A flat, greasy patch invites a binder to cover it with hydrophobic side chains. The site on this CENP-V/GFA domain-containing protein, from Alphaproteobacteria, offered no such simple answer. One edge carried a run of acidic residues, a nearby helix carried several arginines, and between them lay a few hydrophobic side chains, some cysteines and a scattering of small polar groups. A binder had to meet positive charge in one place and negative charge a short distance away, while still burying enough nonpolar surface to hold on.

The binder was a 65-residue minibinder, a small helical protein. None of these proteins was made or tested in a laboratory; the structures and the binding effects alike were computed.

Target sequence: MAEVINGGCHCGNITLHFNISGSFDELPIRACQCSFCRKHNVRATADPDGELQVHIKDKNKLSKYRFGLEITDFLVCKECGIYVAAVMEDPDNGMLLATCVVNALDIPDQNIKAPAAAHYEEETSIDRLQRRRKRWMRANFIE

Starting binder sequence: NKLTIEEIAQLMYDFFKKNGMSPKEIDKFFAFFIERAKESGDEEGEKALRKIYFMIAEKLGMYDQ

This is the structural model for those sequences.
Amino acid sequence: MAEVINGGCHCGNITLHFNISGSFDELPIRACQCSFCRKHNVRATADPDGELQVHIKDKNKLSKYRFGLEITDFLVCKECGIYVAAVMEDPDNGMLLATCVVNALDIPDQNIKAPAAAHYEEETSIDRLQRRRKRWMRANFIE
Amino acid sequence: NKLTIEEIAQLMYDFFKKNGMSPKEIDKFFAFFIERAKESGDEEGEKALRKIYFMIAEKLGMYDQ
């Protein structure tokens, strides 16, 4: 991995390590327009050739929020309320796929390019899995 | 008279609601027929199915990132 960017929630319960194969500046940043993401003013990114490592200090303070088709865990800290990442288990191989909330990364805001609006409302679950296999990244919960 | 896409979506929404169909069951329904339309090259059918699905999914809060 060529670059590591750290992040997490505000209180330190959730820690992220974003391992990027190239450069962060080259990654697309997306603003999903679904109601959950709009309420969080989400800017999200992933490196398909990278990985996201997630550490949870106190698992009782982690929310894995689900709505809609309930195929995606939205990782929210119960203590400080920060949404940090979305995770889906690939049903065919059990691999975790993730996208990272850029708002939770320890990067100066001036180094974060303007997001492109993203609209997924016409996707079935099949379309969503296919897109995520292509554009999301592997993820691991670490000790 | 032909039904509009909006009218079809409302009729299907009412049918799904009356029969207690879950969001996952509705997704399976549309995924099946959208895939068949794609396989047969029915571009107009696929577009119509996707618009209908969007209208129903929006009413049910079904989509995410």
């Amino acid at each position: 991995m060529a670059e590591v960017i750290n992040g997490g929630c505000h209180c330190g319960n959730i820690t992220l390590h974003f391992n990027i194969s190239g450069s962060f500046d080259e990654l697309p940043i997306r603003a999903c327009q679904c109601s959950f993401c709009r309420k969080h003013n989400v800017r999200a990114t992933a490196d398909p050739d990278g990985e996201l490592q997630v550490h949870i200090k106190d698992k009782n303070k982690l929310s894995k929020y689900r709505f809609g088709l309930e195929i995606t865990d939205f990782l929210v800290c119960k203590e400080c309320g920060i949404y940090v990442a979305a995770v889906m288990e690939d049903p065919d191989n059990g691999m975790l796929l993730a996208t990272c909330v850029v708002n939770a990364l320890d990067i100066p805001d001036q180094n974060i390019k303007a997001p492109a609006a993203a609209h997924y409302e016409e996707e079935t679950s099949i379309d969503r899995l296919q897109r995520r296999r292509k554009r999301w990244m592997r993820a691991n919960f670490i000790e | 008279n032909k039904l509009t896409i909006e009218e079809i979506a409302q009729l299907m929404y009412d049918f799904f609601k009356k029969n207690g169909m879950s969001p996952k069951e509705i997704d399976k329904f549309f995924a099946f027929f959208i895939e068949r339309a794609k396989e047969s090259g029915d571009e107009e059918g696929e577009k119509a199915l996707r618009k209908i699905y969007f209208m129903i999914a929006e009413k049910l809060g079904m989509y995410d990132q």

In the starting model, the binder's second and third helices and its C-terminal tail did the work. Asp27 on helix 2 hydrogen-bonded to the target's Ser125 and lay against Leu69. Arg50 on helix 3 formed a salt bridge with the target's Asp127, and its neighbors Tyr53 and Phe54 lay along the acidic stretch from Glu121 to Glu123. In the tail, Asp64 paired with the target's Arg128 and Arg132, while Gln65 reached Tyr83. Each candidate below was compared with the parent sequence, meaning the best design up to that point, and replaced it only if it was superior.

The first candidate combined E25A and Y53L, both on the binder's helices. It came out level with the parent sequence by the score. Glu25 had no steady contact with the target, and neither did its alanine replacement. Tyr53 had rested against the target's Glu123 and Thr124, whereas Leu53 made only slight contact there, and Tyr63 lost its contact with Cys34. Leucine probably kept some nonpolar character at this spot, but the lost contacts did not explain why the score held. The parent sequence stayed.

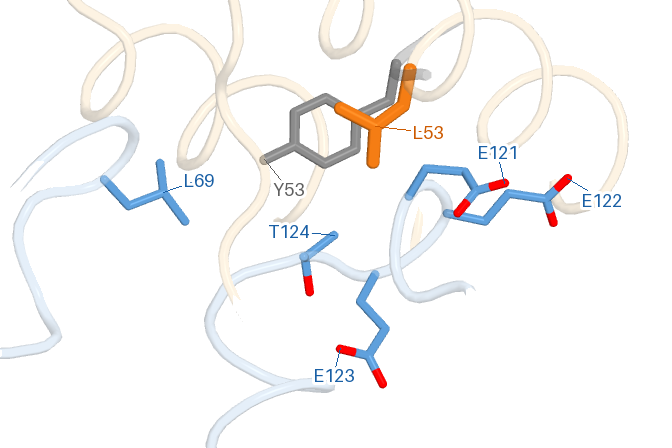
Y53L, with the old side chain in gray, the new one in orange and the target's residues, including Glu123 and Thr124, in blue. Only one of the repeated predictions is pictured each time, with dashes for its possible hydrogen bonds; the text follows the consensus of the predictions, so the two can differ.

Next came I34F with Y53E, on helices 2 and 3. By the score this candidate was far inferior to the parent sequence. Ile34 had only grazed the target's Thr124, while Tyr53 had lain against Glu123 and Thr124. The new model gave no reliable placement of the binder, so no new contacts could be read. A glutamate at 53 would have faced the target's own glutamates, and repulsion between like charges may have contributed, though the pair of edits could not be separated.

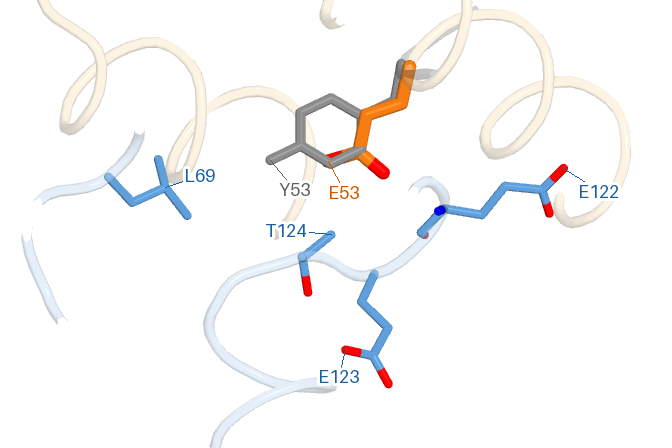
Y53E, laid onto the pose of the earlier design, near the target's Glu122, Glu123 and Thr124.

D27H and I34L, both on helix 2, were tried together, and the result was again far inferior by the score. Asp27 had been one of the binder's best-connected residues, with hydrogen bonds to both the side chain and the backbone of the target's Ser125. The candidate's pose was too uncertain to show what His27 did instead. Losing the small, negatively charged aspartate was a plausible cause, but I34L had changed at the same time. The parent sequence was still the starting design.

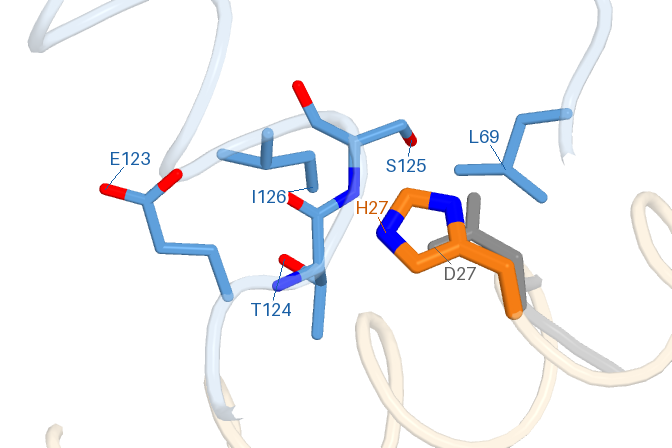
D27H, laid onto the pose of the earlier design, near the target's Leu69 and Ser125.

P23F changed a residue at the start of helix 2. By the score, the candidate and the parent sequence were about even. Pro23 had only brushed the target's Gly68 and Leu69; Phe23 rested firmly against both, as might be expected of a larger aromatic ring beside a leucine. Elsewhere the interface shifted. Tyr53 gained Glu122, but Tyr63 lost Cys34 and Glu121, and Asp64 lost Phe67. The local gain may have been offset by those losses, and the edit was not carried forward.

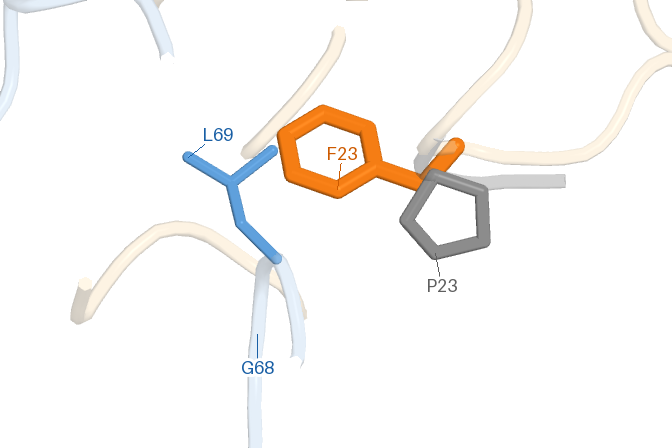
P23F beside the target's Gly68 and Leu69.

The same position changed again in P23K, this time with G61A in the loop before the C-terminal tail. This candidate was far inferior by the score. Both original residues had made only light contact: Pro23 with the target's Gly68 and Leu69, Gly61 with Phe67 and Gly68. No dependable pose emerged for the double variant, so the contacts gave no reason for the drop, and neither edit could be singled out. Proline and glycine both returned.

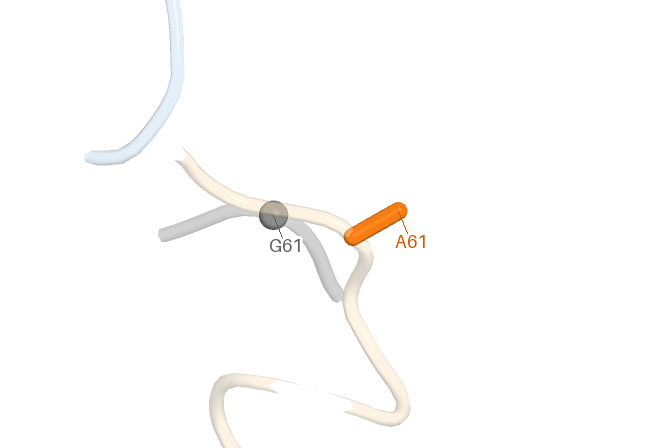
G61A, laid onto the pose of the earlier design, with no target residue close enough to be drawn.

E58T, near the end of helix 3, was paired with G61N in the loop. The candidate was superior to the parent sequence by the score and took its place. Residue 58 had no steady contact with the target before or after the edit. Position 61 changed more visibly: Asn61 hydrogen-bonded to the target's Ser35 and lay against Phe67, where glycine had offered no side chain at all. A polar side chain meeting a polar serine was a sensible source of the predicted gain, but E58T was never tested alone, so its share stayed unknown.

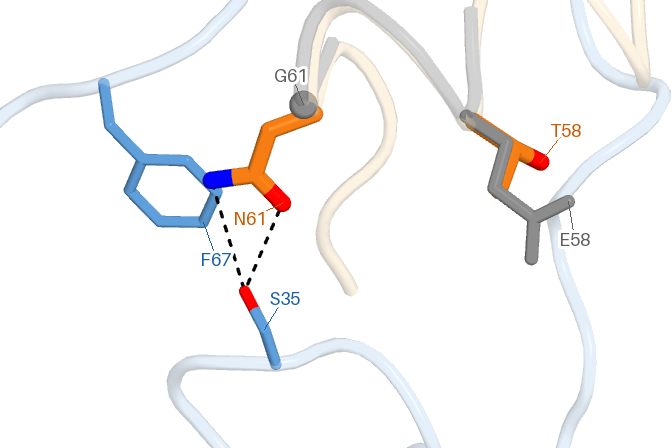
G61N and E58T, with the target's Ser35 and Phe67.

With Thr58 and Asn61 now in the parent sequence, K24E and Y53H were introduced on helices 2 and 3. The outcome was far inferior by the score. In the parent, Lys24 had hydrogen-bonded to the backbone of the target's Leu69, and Tyr53 had covered Glu123 and Thr124. The model of the candidate was not trustworthy enough to say what replaced those contacts. K24E reversed a charge and Y53H removed a larger aromatic side chain; either could have hurt, and nothing here told them apart.

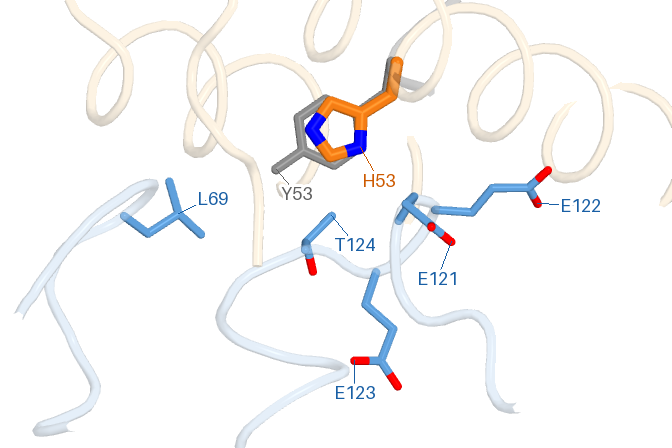
Y53H near the target's Glu121, Glu122, Glu123 and Thr124.

P23F then returned in the new parent, together with K47R on helix 3. This time the candidate was inferior by the score. Residue 47 had no steady contact with the target as either lysine or arginine. Phe23 made no more than the light contact with Gly68 and Leu69 that proline had made. Meanwhile Asn61 lost both its hydrogen bond to Ser35 and its contact with Phe67, and Tyr53 lost Glu123. Those losses fitted the weaker predicted binding, though two edits were involved.

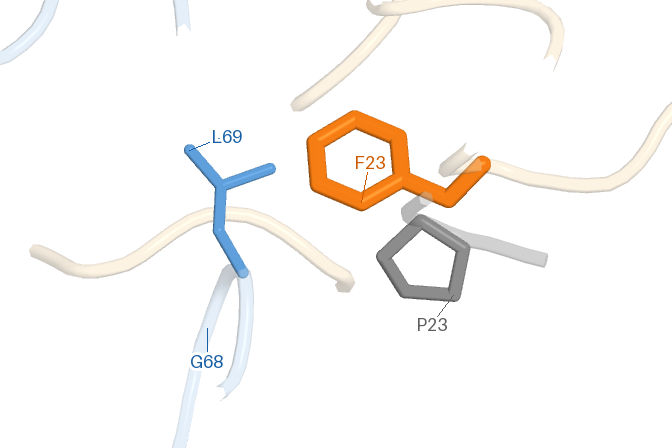
P23F, from the candidate that also carried K47R, beside the target's Gly68 and Leu69.

P23F on its own, in the same parent sequence, isolated one half of that pair. It too was inferior by the score, so K47R was not needed for the decline. Phe23 again only skimmed Gly68 and Leu69. Lys24 lost its hydrogen bond to the backbone of Leu69, Asn61 lost Ser35, and Tyr53 lost Glu123. The bulky phenylalanine had probably disturbed its surroundings without earning a firm contact of its own. The edit had been neutral in the starting design, which showed that its effect depended on the rest of the sequence.

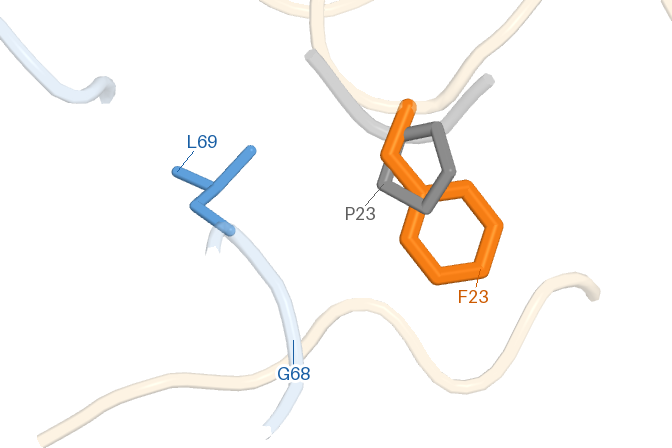
P23F as a single edit, beside the target's Gly68 and Leu69.

F54G replaced a large aromatic residue on helix 3 with the smallest residue available. By the score it was far superior, and glycine joined the parent sequence. Phe54 had lain against the target's Glu121; Gly54 made only marginal contact with Glu121 and Glu122. Several other contacts disappeared, including Ala31 with Ile126 and Asn61 with Phe67, as did the close approach of Glu35 to the like-charged Asp127. Tyr63, however, gained contact with Gln33 and a hydrogen bond to its backbone. Removing a greasy ring from beside a charged glutamate may have helped, but the contacts did not fully account for so large a gain, especially as glycine usually makes a helix less stable.

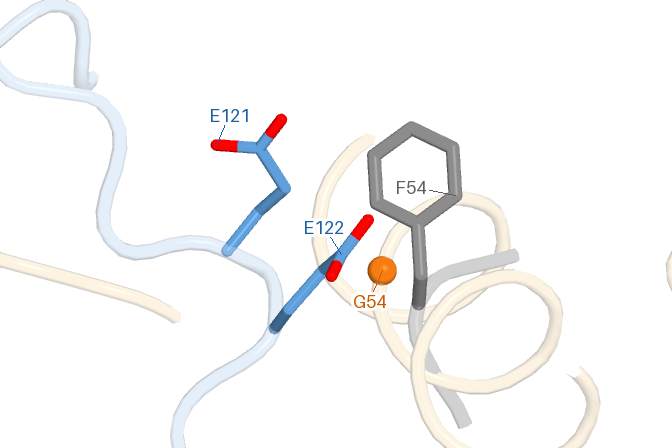
F54G beside the target's Glu121 and Glu122.

Y63F, in the C-terminal tail, removed a single hydroxyl group. The candidate matched the parent sequence by the score. Tyr63 had hydrogen-bonded to the backbone of the target's Gln33 while resting against Gln33, Cys34, Tyr120 and Glu121. Phe63 kept all four of those neighbors and gave up only the hydrogen bond, while Tyr53 gained Glu122. The retained aromatic ring probably mattered more here than the hydroxyl. Tyrosine stayed in the parent.

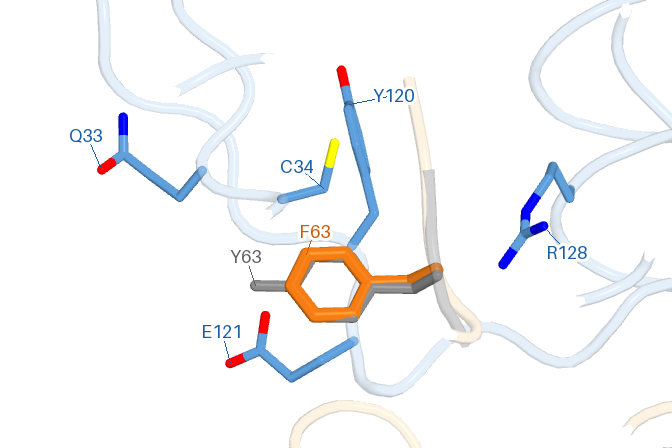
Y63F among the target's Gln33, Cys34, Tyr120 and Glu121.

F33L, on helix 2, swapped one hydrophobic residue for another. There was no real difference by the score. Neither Phe33 nor Leu33 had any steady contact with the target, and no other contact changed. An even result was unsurprising for a conservative edit away from the interface, and the parent sequence was left as it was.

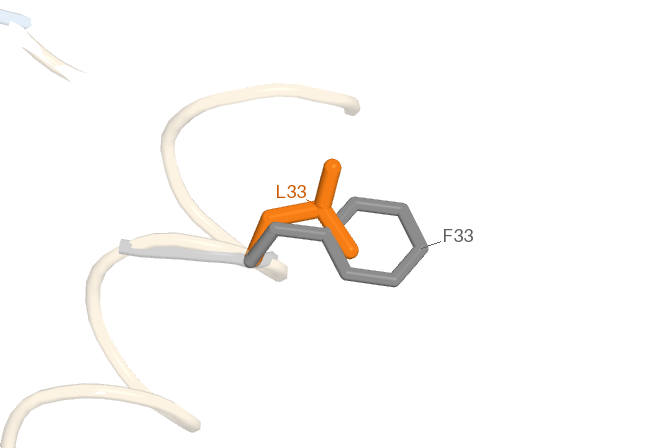
F33L, with no target residue close enough to be drawn.

P23E and G54K were made together, on helices 2 and 3. The candidate was inferior by the score, despite an apparently attractive new contact: Lys54 formed a salt bridge with the target's Glu121 and also lay against Glu122. Glu23 touched Gly68 and Leu69 as lightly as proline had. Ala31 regained Ile126 and Tyr53 gained Glu122, but Tyr63 no longer rested against Gln33, and Glu35 again sat close to the like-charged Asp127. The new salt bridge evidently did not make up for the other changes, and the blame could not be divided between the two edits.

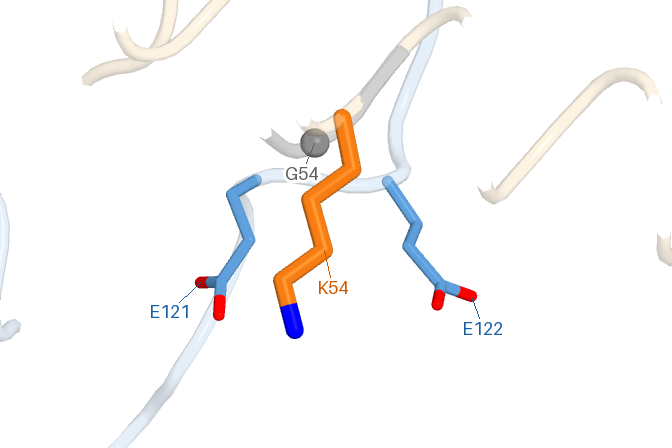
G54K beside the target's Glu121 and Glu122.

Q10E placed a negative charge on helix 1. The score put it level with the parent sequence. Neither glutamine nor glutamate at position 10 had a steady contact with the target, and the rest of the interface was unchanged. Distance from the target was the likely reason the added charge had so little predicted effect, and Gln10 remained.

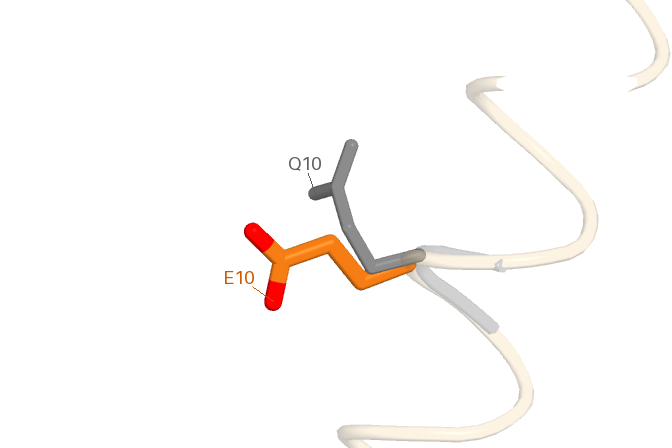
Q10E, with no target residue close enough to be drawn.

D27P returned to the aspartate on helix 2, this time as a single edit. It was far inferior by the score. Pro27 still lay against the target's Leu69, but every contact with Ser125 was gone, including both hydrogen bonds. Lys24 also lost the backbone of Leu69, and Tyr53 lost Thr124. Proline cannot supply the charged, hydrogen-bonding side chain of aspartate, and it fits poorly within a helix, so both the interface and the binder's own fold may have suffered.

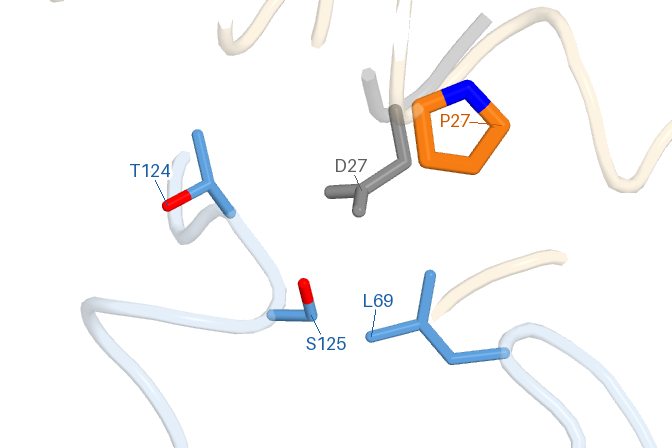
D27P near the target's Leu69, Thr124 and Ser125.

A31Y put a large aromatic side chain in place of a small one on helix 2. By the score the two were practically equal. Ala31 had rested against the target's Thr124; Tyr31 kept that contact and added Ile126. The extra contact suggested that the site had room for the ring, but it brought no clear predicted advantage. Alanine stayed.

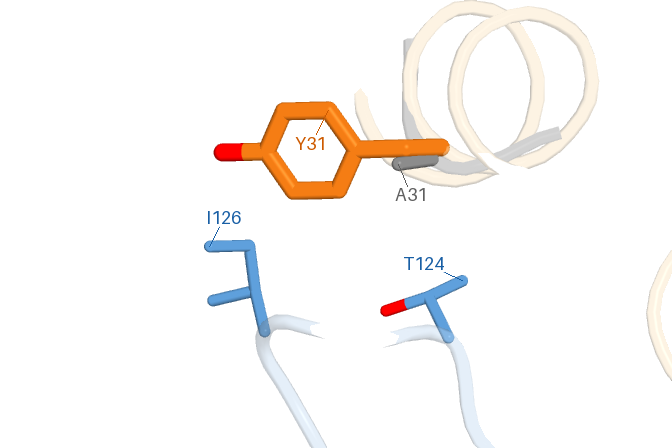
A31Y beside the target's Thr124 and Ile126.

Y53S and Y63H altered two tyrosines at once, one on helix 3 and one in the tail. The candidate was inferior to the parent sequence by the score. Ser53 barely reached Glu121 and gave up Glu123 and Thr124. His63 kept Cys34, Tyr120 and Glu121 but lost Gln33 altogether, including the hydrogen bond to its backbone. The backbone of Met62 gained a hydrogen bond to Arg128, which was not enough to compensate. The smaller contact surface probably contributed, though neither edit was tested separately.

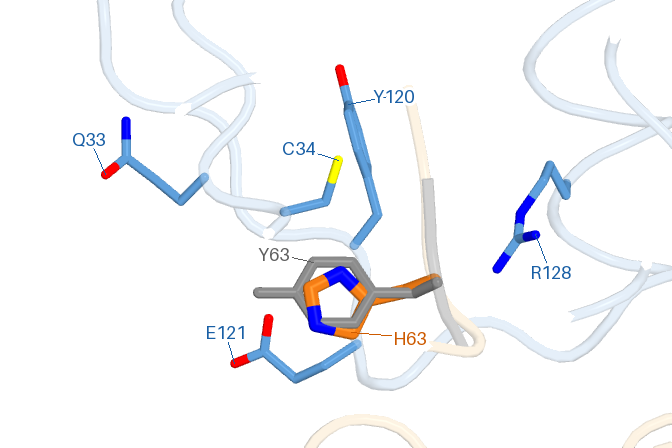
Y63H, from the candidate that also carried Y53S, near the target's Gln33, Cys34, Tyr120 and Glu121.

The overall best was therefore the parent sequence that carried E58T, G61N and F54G. It was far superior to the starting design by the score, and its predicted interface was confident.

Final binder sequence: NKLTIEEIAQLMYDFFKKNGMSPKEIDKFFAFFIERAKESGDEEGEKALRKIYGMIATKLNMYDQ

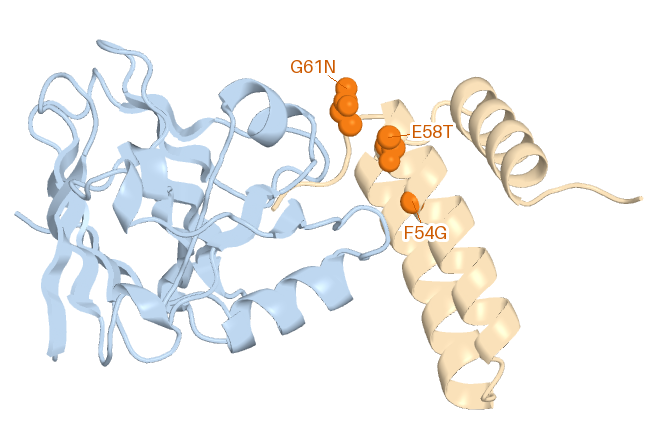
The whole final complex, with the target in pale blue, the binder in pale orange and the side chains that differ from the start as orange spheres.

Taken together, the predictions favored a binder that matched this target's charges and polar groups at a few key positions. The clearest case was position 27, which called for a short acidic side chain that could hydrogen-bond to Ser125: proline alone was far inferior, and histidine was too, though in a pair. Lys24, Arg50, Asp64 and Gln65 held polar or charged contacts in the final model. Of these only Lys24 was ever changed, and only alongside another edit, so the case for keeping them rested mainly on their contacts.

Position 61 favored asparagine, which could reach Ser35, although its benefit was never separated from that of E58T. Position 63 wanted an aromatic ring, and phenylalanine served about as well as tyrosine. At position 53 tyrosine remained the safest choice. Leucine was tolerated in a pair, while glutamate, histidine and serine all appeared in inferior pairs.

The predictions also advised against bulk for its own sake. Glycine at 54 was far superior to phenylalanine beside Glu121, and lysine there did not help in the one pair that included it. Phenylalanine at 23 was neutral at first and inferior once Asn61 was in place, so proline was the better choice. At 31, alanine and tyrosine were equally acceptable. Edits far from the target, at 10 and 33, changed little.